Engineer: The target is an iron chaperone from Bacillota, with this sequence: MMETLEEYVAIIPDAQQRTKFLMLCQWVSETFPELQLRFGWRQPMFTHHGTFILGLKQTKKYITVSPEVAAMKQFTARLDAIGYAHTDNTFRIGWQEIVDYELLQAIIQFNMEDKANCTTFWRAKPSKT

The starting nanobody, numbered sequentially along its chain, is: QVQLVETGGGLVQAGGSLRLSCAASGRTDDIDAYAWFRQAPGTEREFVALIDSNGSTEYADSVKGRFVISRDNDKNMAYLQMNSLKSEDTAIYYCGATEDFSLENYDEESLYDYWGQGTQVTVSS

In silico complex, binder last:
């Protein structure tokens, strides 16, 4: 079972990519010291009071950022403006793309505020509307 | 953009084993996760197992401990090793793939954009 960020980044074969991923995780921890780093689904996840806030996953081509669907909906226009590829569920930061820390900060702040009273790991699924 | 072909189905005695293979072709570098789903007559297609690009796996409770999913990225293959087979495992097994693995929706059929045609597994008593 993967227990540390060092164990996780060891699976990334490229040294510059390992450094980029580590720096991103360190930035999250330093900017949001109230978040707790844990490992689930063989990837780092940041939680707040046991609720999921942000997941980061390495892939061959990019870093996948998982902020929950509700945050994806909230930030679609900004994701389009910066040019990050995304789906309904996640967005991607290419290994050669600049990390938009202002966008990440806004996403994390949104999740922490919107989930302030959340008692489950995930948000409740939305009603059909 | 991605084609999936399942092989390895067949008739097997209860308690036996079978290994399914899923061969991917096309833009396979974009695949994040492979999944197996199955469908018995008169039922909805149900989640069986998945494996993502980091090797993370999930299993339906009904197969946990009996089935093992794996992948070989060099060959663009996913595999489902099925052990201790029961008559309830009789179904058409489908390989699915997605470019966008979601932790919160991994067992939903709609997450998977690409599907194979299915392979029949029949478990006789």
């Amino acid at each position: 079972m993967m227990e540390t960020l060092e164990e996780y980044v060891a699976i990334i074969p490229d040294a510059q990519q390992r450094t980029k991923f580590l720096m991103l995780c360190q930035w999250v921890s330093e900017t949001f010291p109230e978040l707790q780093l844990r490992f689930g689904w063989r990837q780092p996840m940041f939680t707040h009071h046991g609720t999921f806030i942000l997941g980061l996953k390495q892939t061959k081509k990019y870093i996948t950022v998982s902020p929950e669907v509700a945050a994806m909906k909230q930030f679609t226009a900004r994701l389009d403006a910066i040019g990050y590829a995304h789906t309904d569920n996640t967005f991607r930061i290419g290994w050669q793309e600049i990390v938009d820390y202002e966008l990440l900060q806004a996403i994390i702040q949104f999740n922490m505020e919107d989930k302030a009273n959340c008692t489950t790991f995930w948000r409740a699924k939305p009603s059909k509307t | 953009q991605v084609q999936l072909v399942e092989t390895g189905g067949g008739l097997v005695q209860a308690g036996g084993s079978l290994r399914l293979s899923c061969a991917a072709s096309g833009r396979t570098d974009d695949i994040d996760a492979y999944a197996w789903f199955r469908q018995a007559p008169g039922t909805e297609r149900e989640f069986v197992a998945l494996i993502d690009s980091n090797g993370s796996t999930e299993y339906a409770d009904s197969v946990k401990g009996r089935f093992v999913i794996s992948r070989d990225n060099d060959k663009n293959m996913a595999y489902l090793q099925m052990n201790s087979l029961k008559s309830e495992d009789t179904a058409i097994y489908y390989c699915g793939a997605t470019e966008d693995f979601s932790l919160e929706n991994y067992d939903e059929e709609s997450l998977y954009d690409y599907w194979g045609q299915g392979t029949q597994v029949t478990v006789s008593s």

Analyst: All structures and binding effects here are computed predictions, with no experimental measurements behind them.

Engineer: I only have budget for mutants that improve binding. Does E58V qualify?

Analyst: It qualifies; predicted binding goes up. In the binder's CDR2, E58 lies against target W41 and hydrogen-bonds to it, whereas valine only grazes that ring. The lost contact doesn't explain the gain, though a small nonpolar residue may be easier to accommodate beside tryptophan than a long charged one. This mutant becomes the parent sequence.

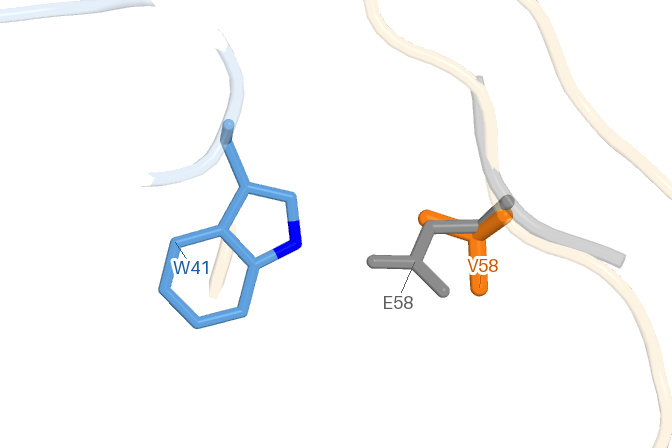
E58V beside target W41, with the old side chain in gray, the new one in orange and the target in blue. Only one of the repeated predictions is pictured each time, with dashes for its possible hydrogen bonds; some don't hold up in repeat predictions, and the text doesn't count them.

Engineer: Can S102G be regarded as beneficial for engaging the target?

Analyst: No, it is predicted to be detrimental. S102 in CDR3 rests against target N89, while glycine only brushes target S66, N89 and T90. Farther away, binder D29 loses its salt bridge to target K60. Glycine removes the side chain and frees the backbone, which may loosen the loop.

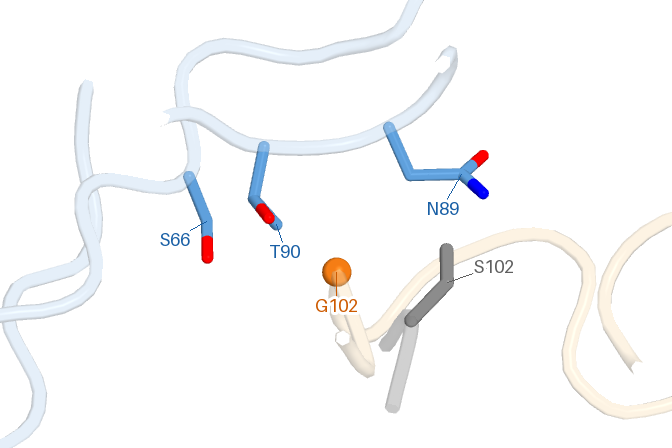
S102G with target S66, N89 and T90.

Engineer: Following D100L, how does the binder compare with the parent sequence?

Analyst: It is expected to bind worse. D100 in CDR3 hydrogen-bonds to target T87 and T90 and forms a salt bridge with target R92. Leucine sits against target Y62, T87 and R92, but nonpolar contact apparently cannot replace a carboxylate among these hydroxyls and a positive charge.

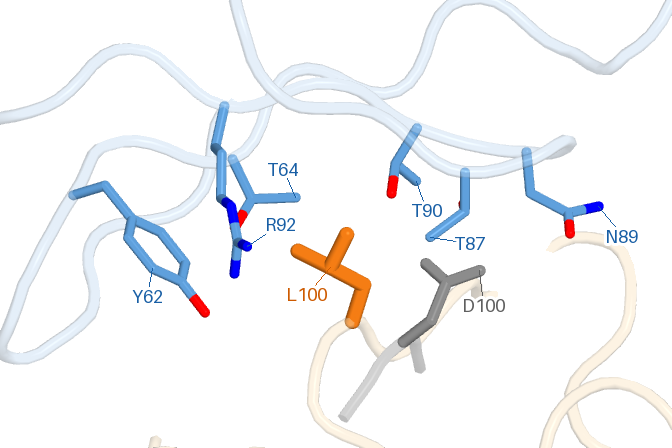
D100L with target Y62, T87, T90 and R92.

Engineer: Does L103M earn a place in my budget?

Analyst: It does; predicted binding rises substantially. L103 in CDR3 nestles against target W41, Q43 and W122. Methionine keeps those partners and also reaches target F52. Binder F101 gains contact with target W41, although binder D100 loses its hydrogen bonds to target T87 and T90. The longer, flexible side chain probably fits this aromatic pocket better than branched leucine. The parent sequence is now E58V+L103M.

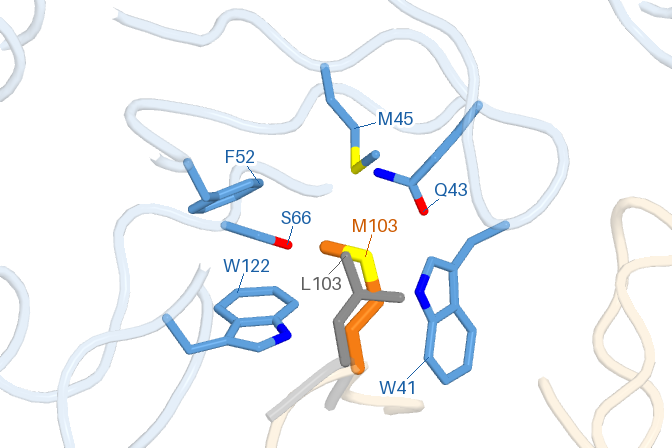
L103M among target W41, Q43, F52 and W122.

Engineer: Is D52H beneficial for engaging the target?

Analyst: No, it is strongly detrimental in the predictions. D52 in CDR2 forms a salt bridge with target K57, which histidine hardly contacts. Binder N54 also leaves target Y8, and binder D29 separates from target K60. A mostly neutral ring is likely a poor substitute for the negative charge beside K57.

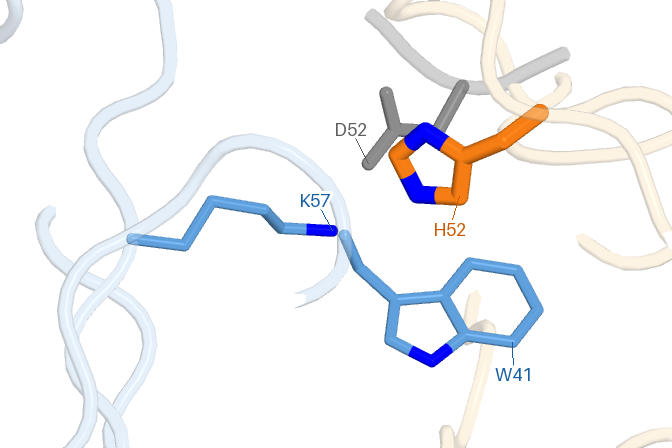
D52H with target W41 and K57.

Engineer: With G55P, how does binding compare with the parent sequence?

Analyst: It is predicted to be far weaker. G55 in CDR2 only skims target R42. The proline mutant gains a backbone hydrogen bond there, but neighboring binder N54 loses its hold on target Y8, and the salt bridge from binder D29 to target K60 disappears. The loop may need a backbone shape that glycine allows and proline forbids.

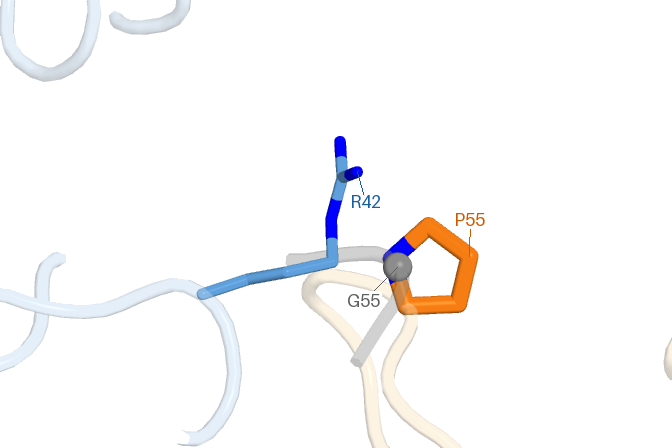
G55P beside target R42.

Engineer: If I pay only for improved binding, does S110M qualify?

Analyst: It doesn't; computed binding goes down. Neither serine nor methionine makes a lasting contact with the target from this CDR3 position, and binder D100 even regains its hydrogen bonds to target T87 and T90. The contacts don't explain the decline.

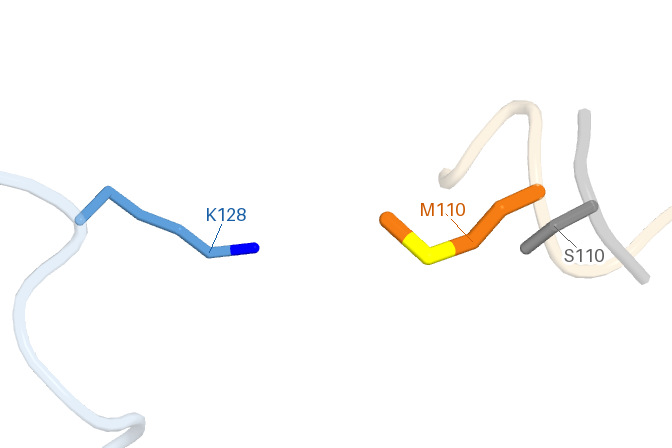
S110M with target K128.

Engineer: Can Y106P be considered beneficial for binding?

Analyst: No, the predicted harm is large. Y106 in CDR3 leans on target W41, whereas proline has no stable target partner. Binder F101 also comes away from W41, and binder E104 loses a backbone hydrogen bond to target K125. Both the missing aromatic ring and the constrained backbone could contribute.

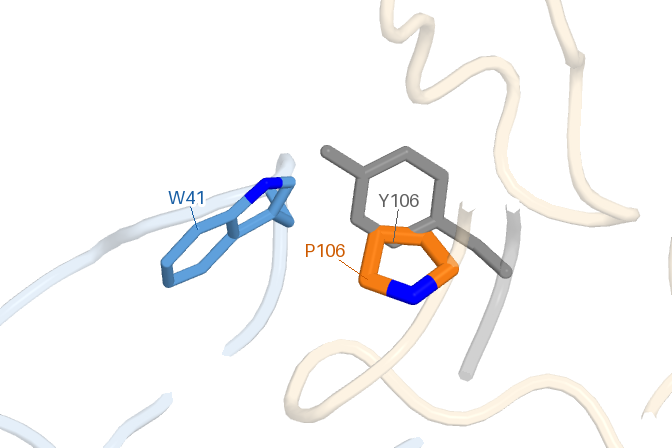
Y106P with target W41.

Engineer: After M103H, where does the binder stand against the parent sequence?

Analyst: Its modelled binding is much worse. Histidine still meets target W41 and W122 and adds target M45, but it gives up methionine's contacts with target Q43 and F52. The salt bridges from binder D29 and D52 to target K60 and K57 also go. A rigid, polar ring seems ill suited to this largely nonpolar pocket.

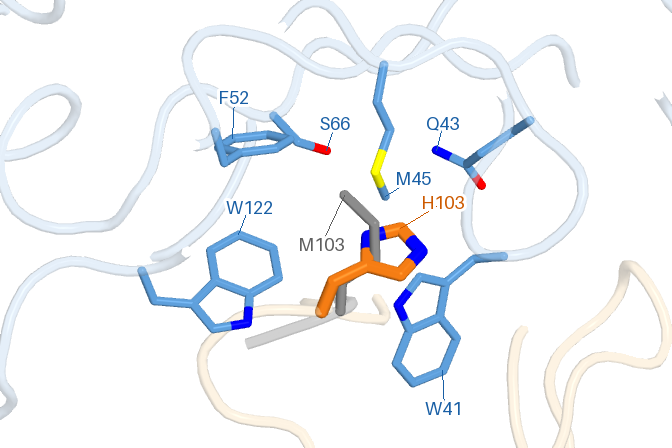
M103H among target W41, Q43, M45, F52 and W122.

Engineer: Does M103S qualify for the budget?

Analyst: It doesn't; predicted binding falls steeply. Serine retains contact with target W41 and W122 but no longer reaches target Q43 or F52. No contacts are lost elsewhere, which suggests that filling this pocket matters in itself and that serine is too short and polar to do it.

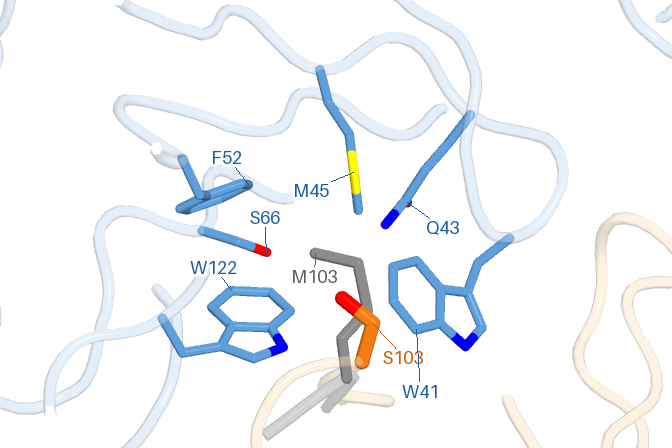
M103S among target W41, Q43, F52 and W122.

Engineer: Would V58R benefit engagement of the target?

Analyst: No, it is expected to be detrimental. In the current parent sequence, V58 sits against target W41, and arginine does too. However, binder S56 and E104 lose their hydrogen bonds to the target backbone at W41 and V69, respectively. Valine fares better than either glutamate or arginine, so this position appears to prefer a compact, uncharged side chain.

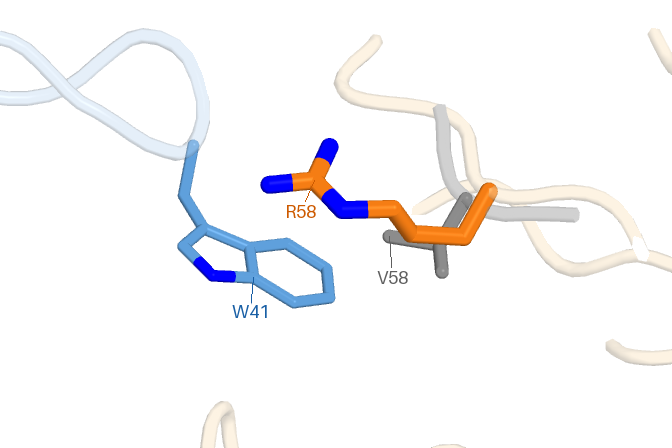
V58R beside target W41.

Engineer: Following Y106D, how does the binder compare with the parent sequence?

Analyst: It is predicted to bind far worse. Aspartate trades tyrosine's packing against target W41 for a hydrogen bond to the same residue, and binder S56 loses its bond to the W41 backbone. A small charged group apparently cannot make up for a broad ring against the tryptophan.

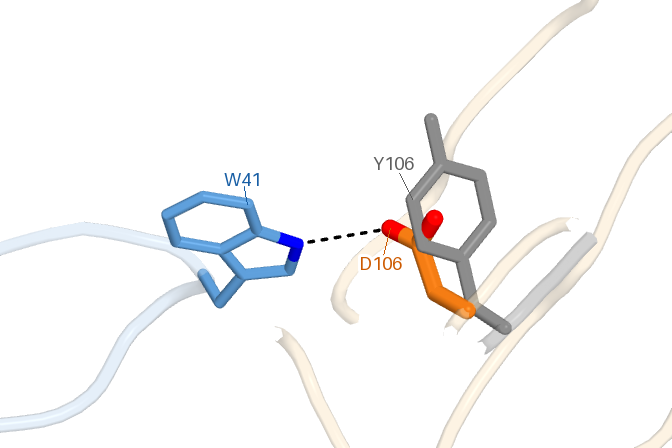
Y106D beside target W41.

Engineer: Is D32S worth funding for improved binding?

Analyst: It isn't; computed binding drops sharply. D32 in CDR1 forms a salt bridge with target K57, while serine makes no persistent contact. Binder D52 loses its own bridge to K57 as well, and binder D29 and N54 lose their bonds to target K60 and Y8. The two aspartates around K57 may work together to secure this side of the interface.

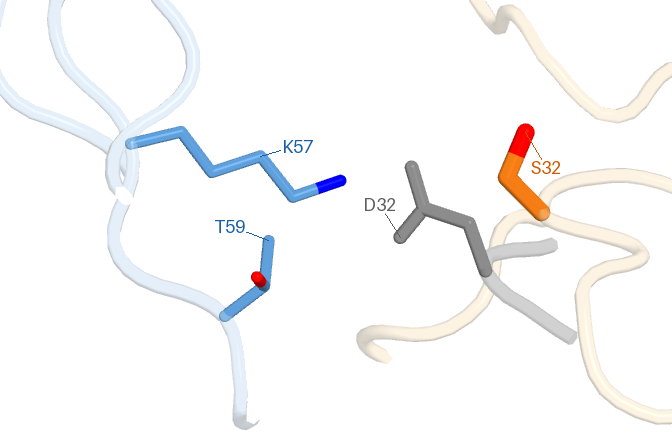
D32S with target K57 and T59.

Engineer: Can Y106H be regarded as beneficial?

Analyst: No, it is detrimental to predicted binding. Histidine fails to keep tyrosine's contact with target W41. Binder F101 also leaves W41, and binder M103 leaves target Q43. The penalty is smaller than with proline or aspartate, perhaps because histidine preserves some of tyrosine's flat shape.

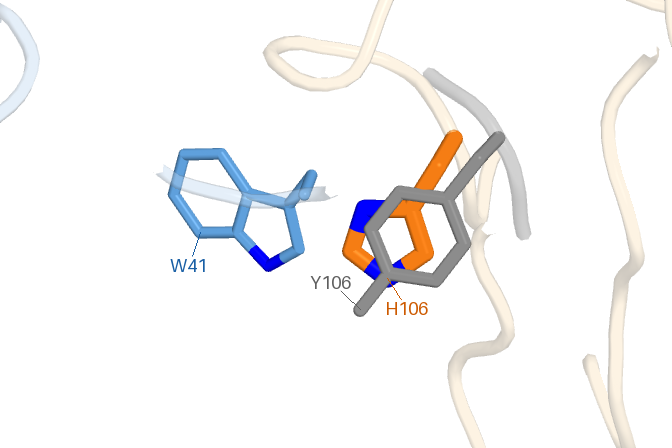
Y106H with target W41.

Engineer: How does the N105D mutant measure up to the parent sequence?

Analyst: It is expected to bind less well. N105 in CDR3 hydrogen-bonds to target N89, whereas aspartate makes only glancing contact with target N89 and K125. The side chains are similar in size, so the likely cost is losing the amide, which can donate a hydrogen bond, for a charge that finds no firm partner.

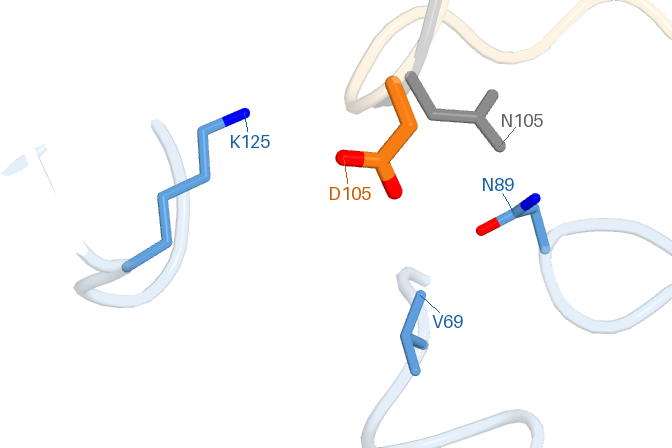
N105D with target V69, N89 and K125.

Engineer: Under the same budget rule, does N54Y qualify?

Analyst: It doesn't; predicted binding goes down a long way. N54 in CDR2 fits against target Y8, I11 and K57, with hydrogen bonds to Y8 and the backbone of target Q58. Tyrosine touches target I11 and R42 and bonds to Q58, but loses Y8 and K57. Binder D52 also loses its salt bridge to K57. The bulky ring probably displaces a closely fitted loop.

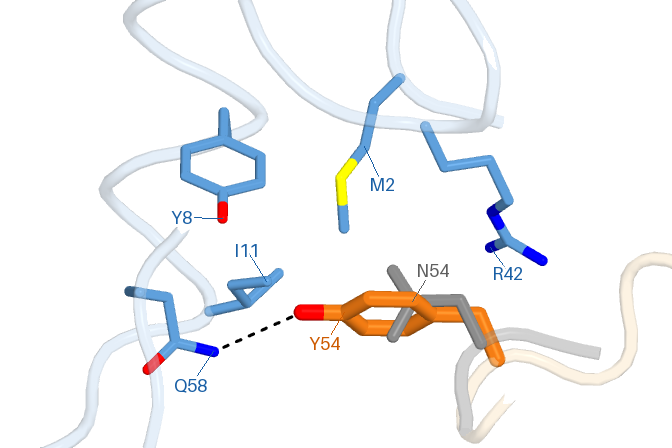
N54Y, with the old binder laid onto the new pose, near target Y8, I11, R42 and Q58.

Engineer: Is Y106R beneficial for target engagement?

Analyst: No, modelled binding is weaker. Arginine gives up tyrosine's contact with target W41 and only grazes target W122. Binder F101 parts from W41, and binder M103 from target Q43 and F52. Every replacement tried at binder position 106 loses the packing against W41, which suggests that tyrosine helps hold this aromatic cluster together.

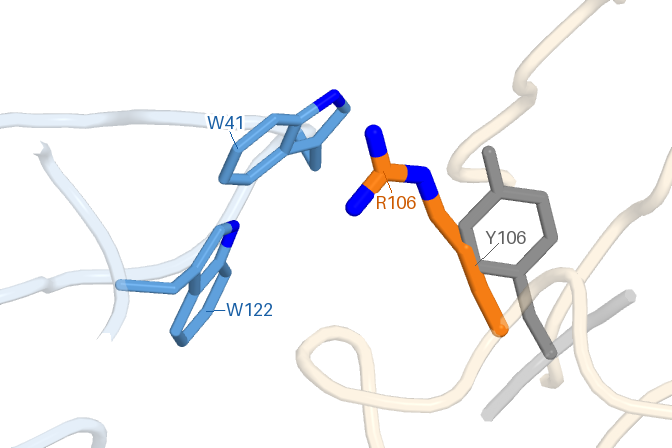
Y106R with target W41 and W122.

Engineer: Which design is best overall?

Analyst: E58V+L103M is predicted to bind far better than the starting nanobody, and its interface is modelled with confidence. Its sequence is: QVQLVETGGGLVQAGGSLRLSCAASGRTDDIDAYAWFRQAPGTEREFVALIDSNGSTVYADSVKGRFVISRDNDKNMAYLQMNSLKSEDTAIYYCGATEDFSMENYDEESLYDYWGQGTQVTVSS

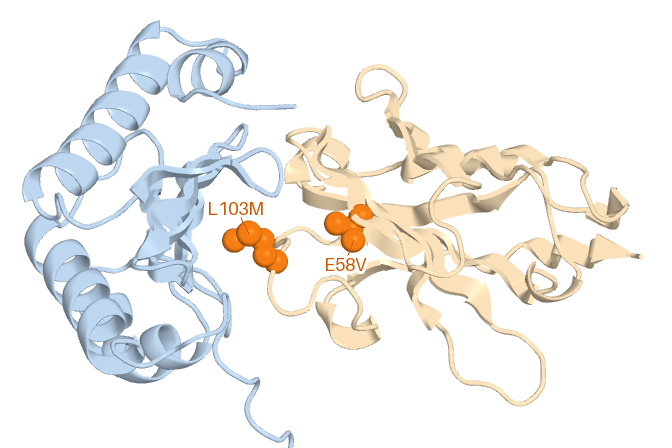
The final complex, with the target in pale blue, the binder in pale orange and the E58V+L103M side chains as orange spheres.

Engineer: What does this target want from a binder?

Analyst: The predictions favor nonpolar and aromatic packing around target W41. Binder position 103 does best with a long, flexible methionine that reaches target F52 while touching W41, Q43 and W122. Binder Y106 and F101 add aromatic rings against W41, and a compact valine suits binder position 58.

Around that core, they favor matched charges and small polar side chains. Binder D32 and D52 pair with target K57, and binder D100 with target R92. Binder N54 fits beside target Y8, while binder S102 and N105 meet target N89. Binder D29, D30 and E108 also pair with target lysines, though no mutant tests them directly.

The predictions argue against removing the aspartates at binder positions 32, 52 and 100, putting a short or polar residue at 103, replacing tyrosine at 106, or adding bulk at 54 or charge at 58 or 105. They also disfavor proline at 55, glycine at 102 and methionine at 110.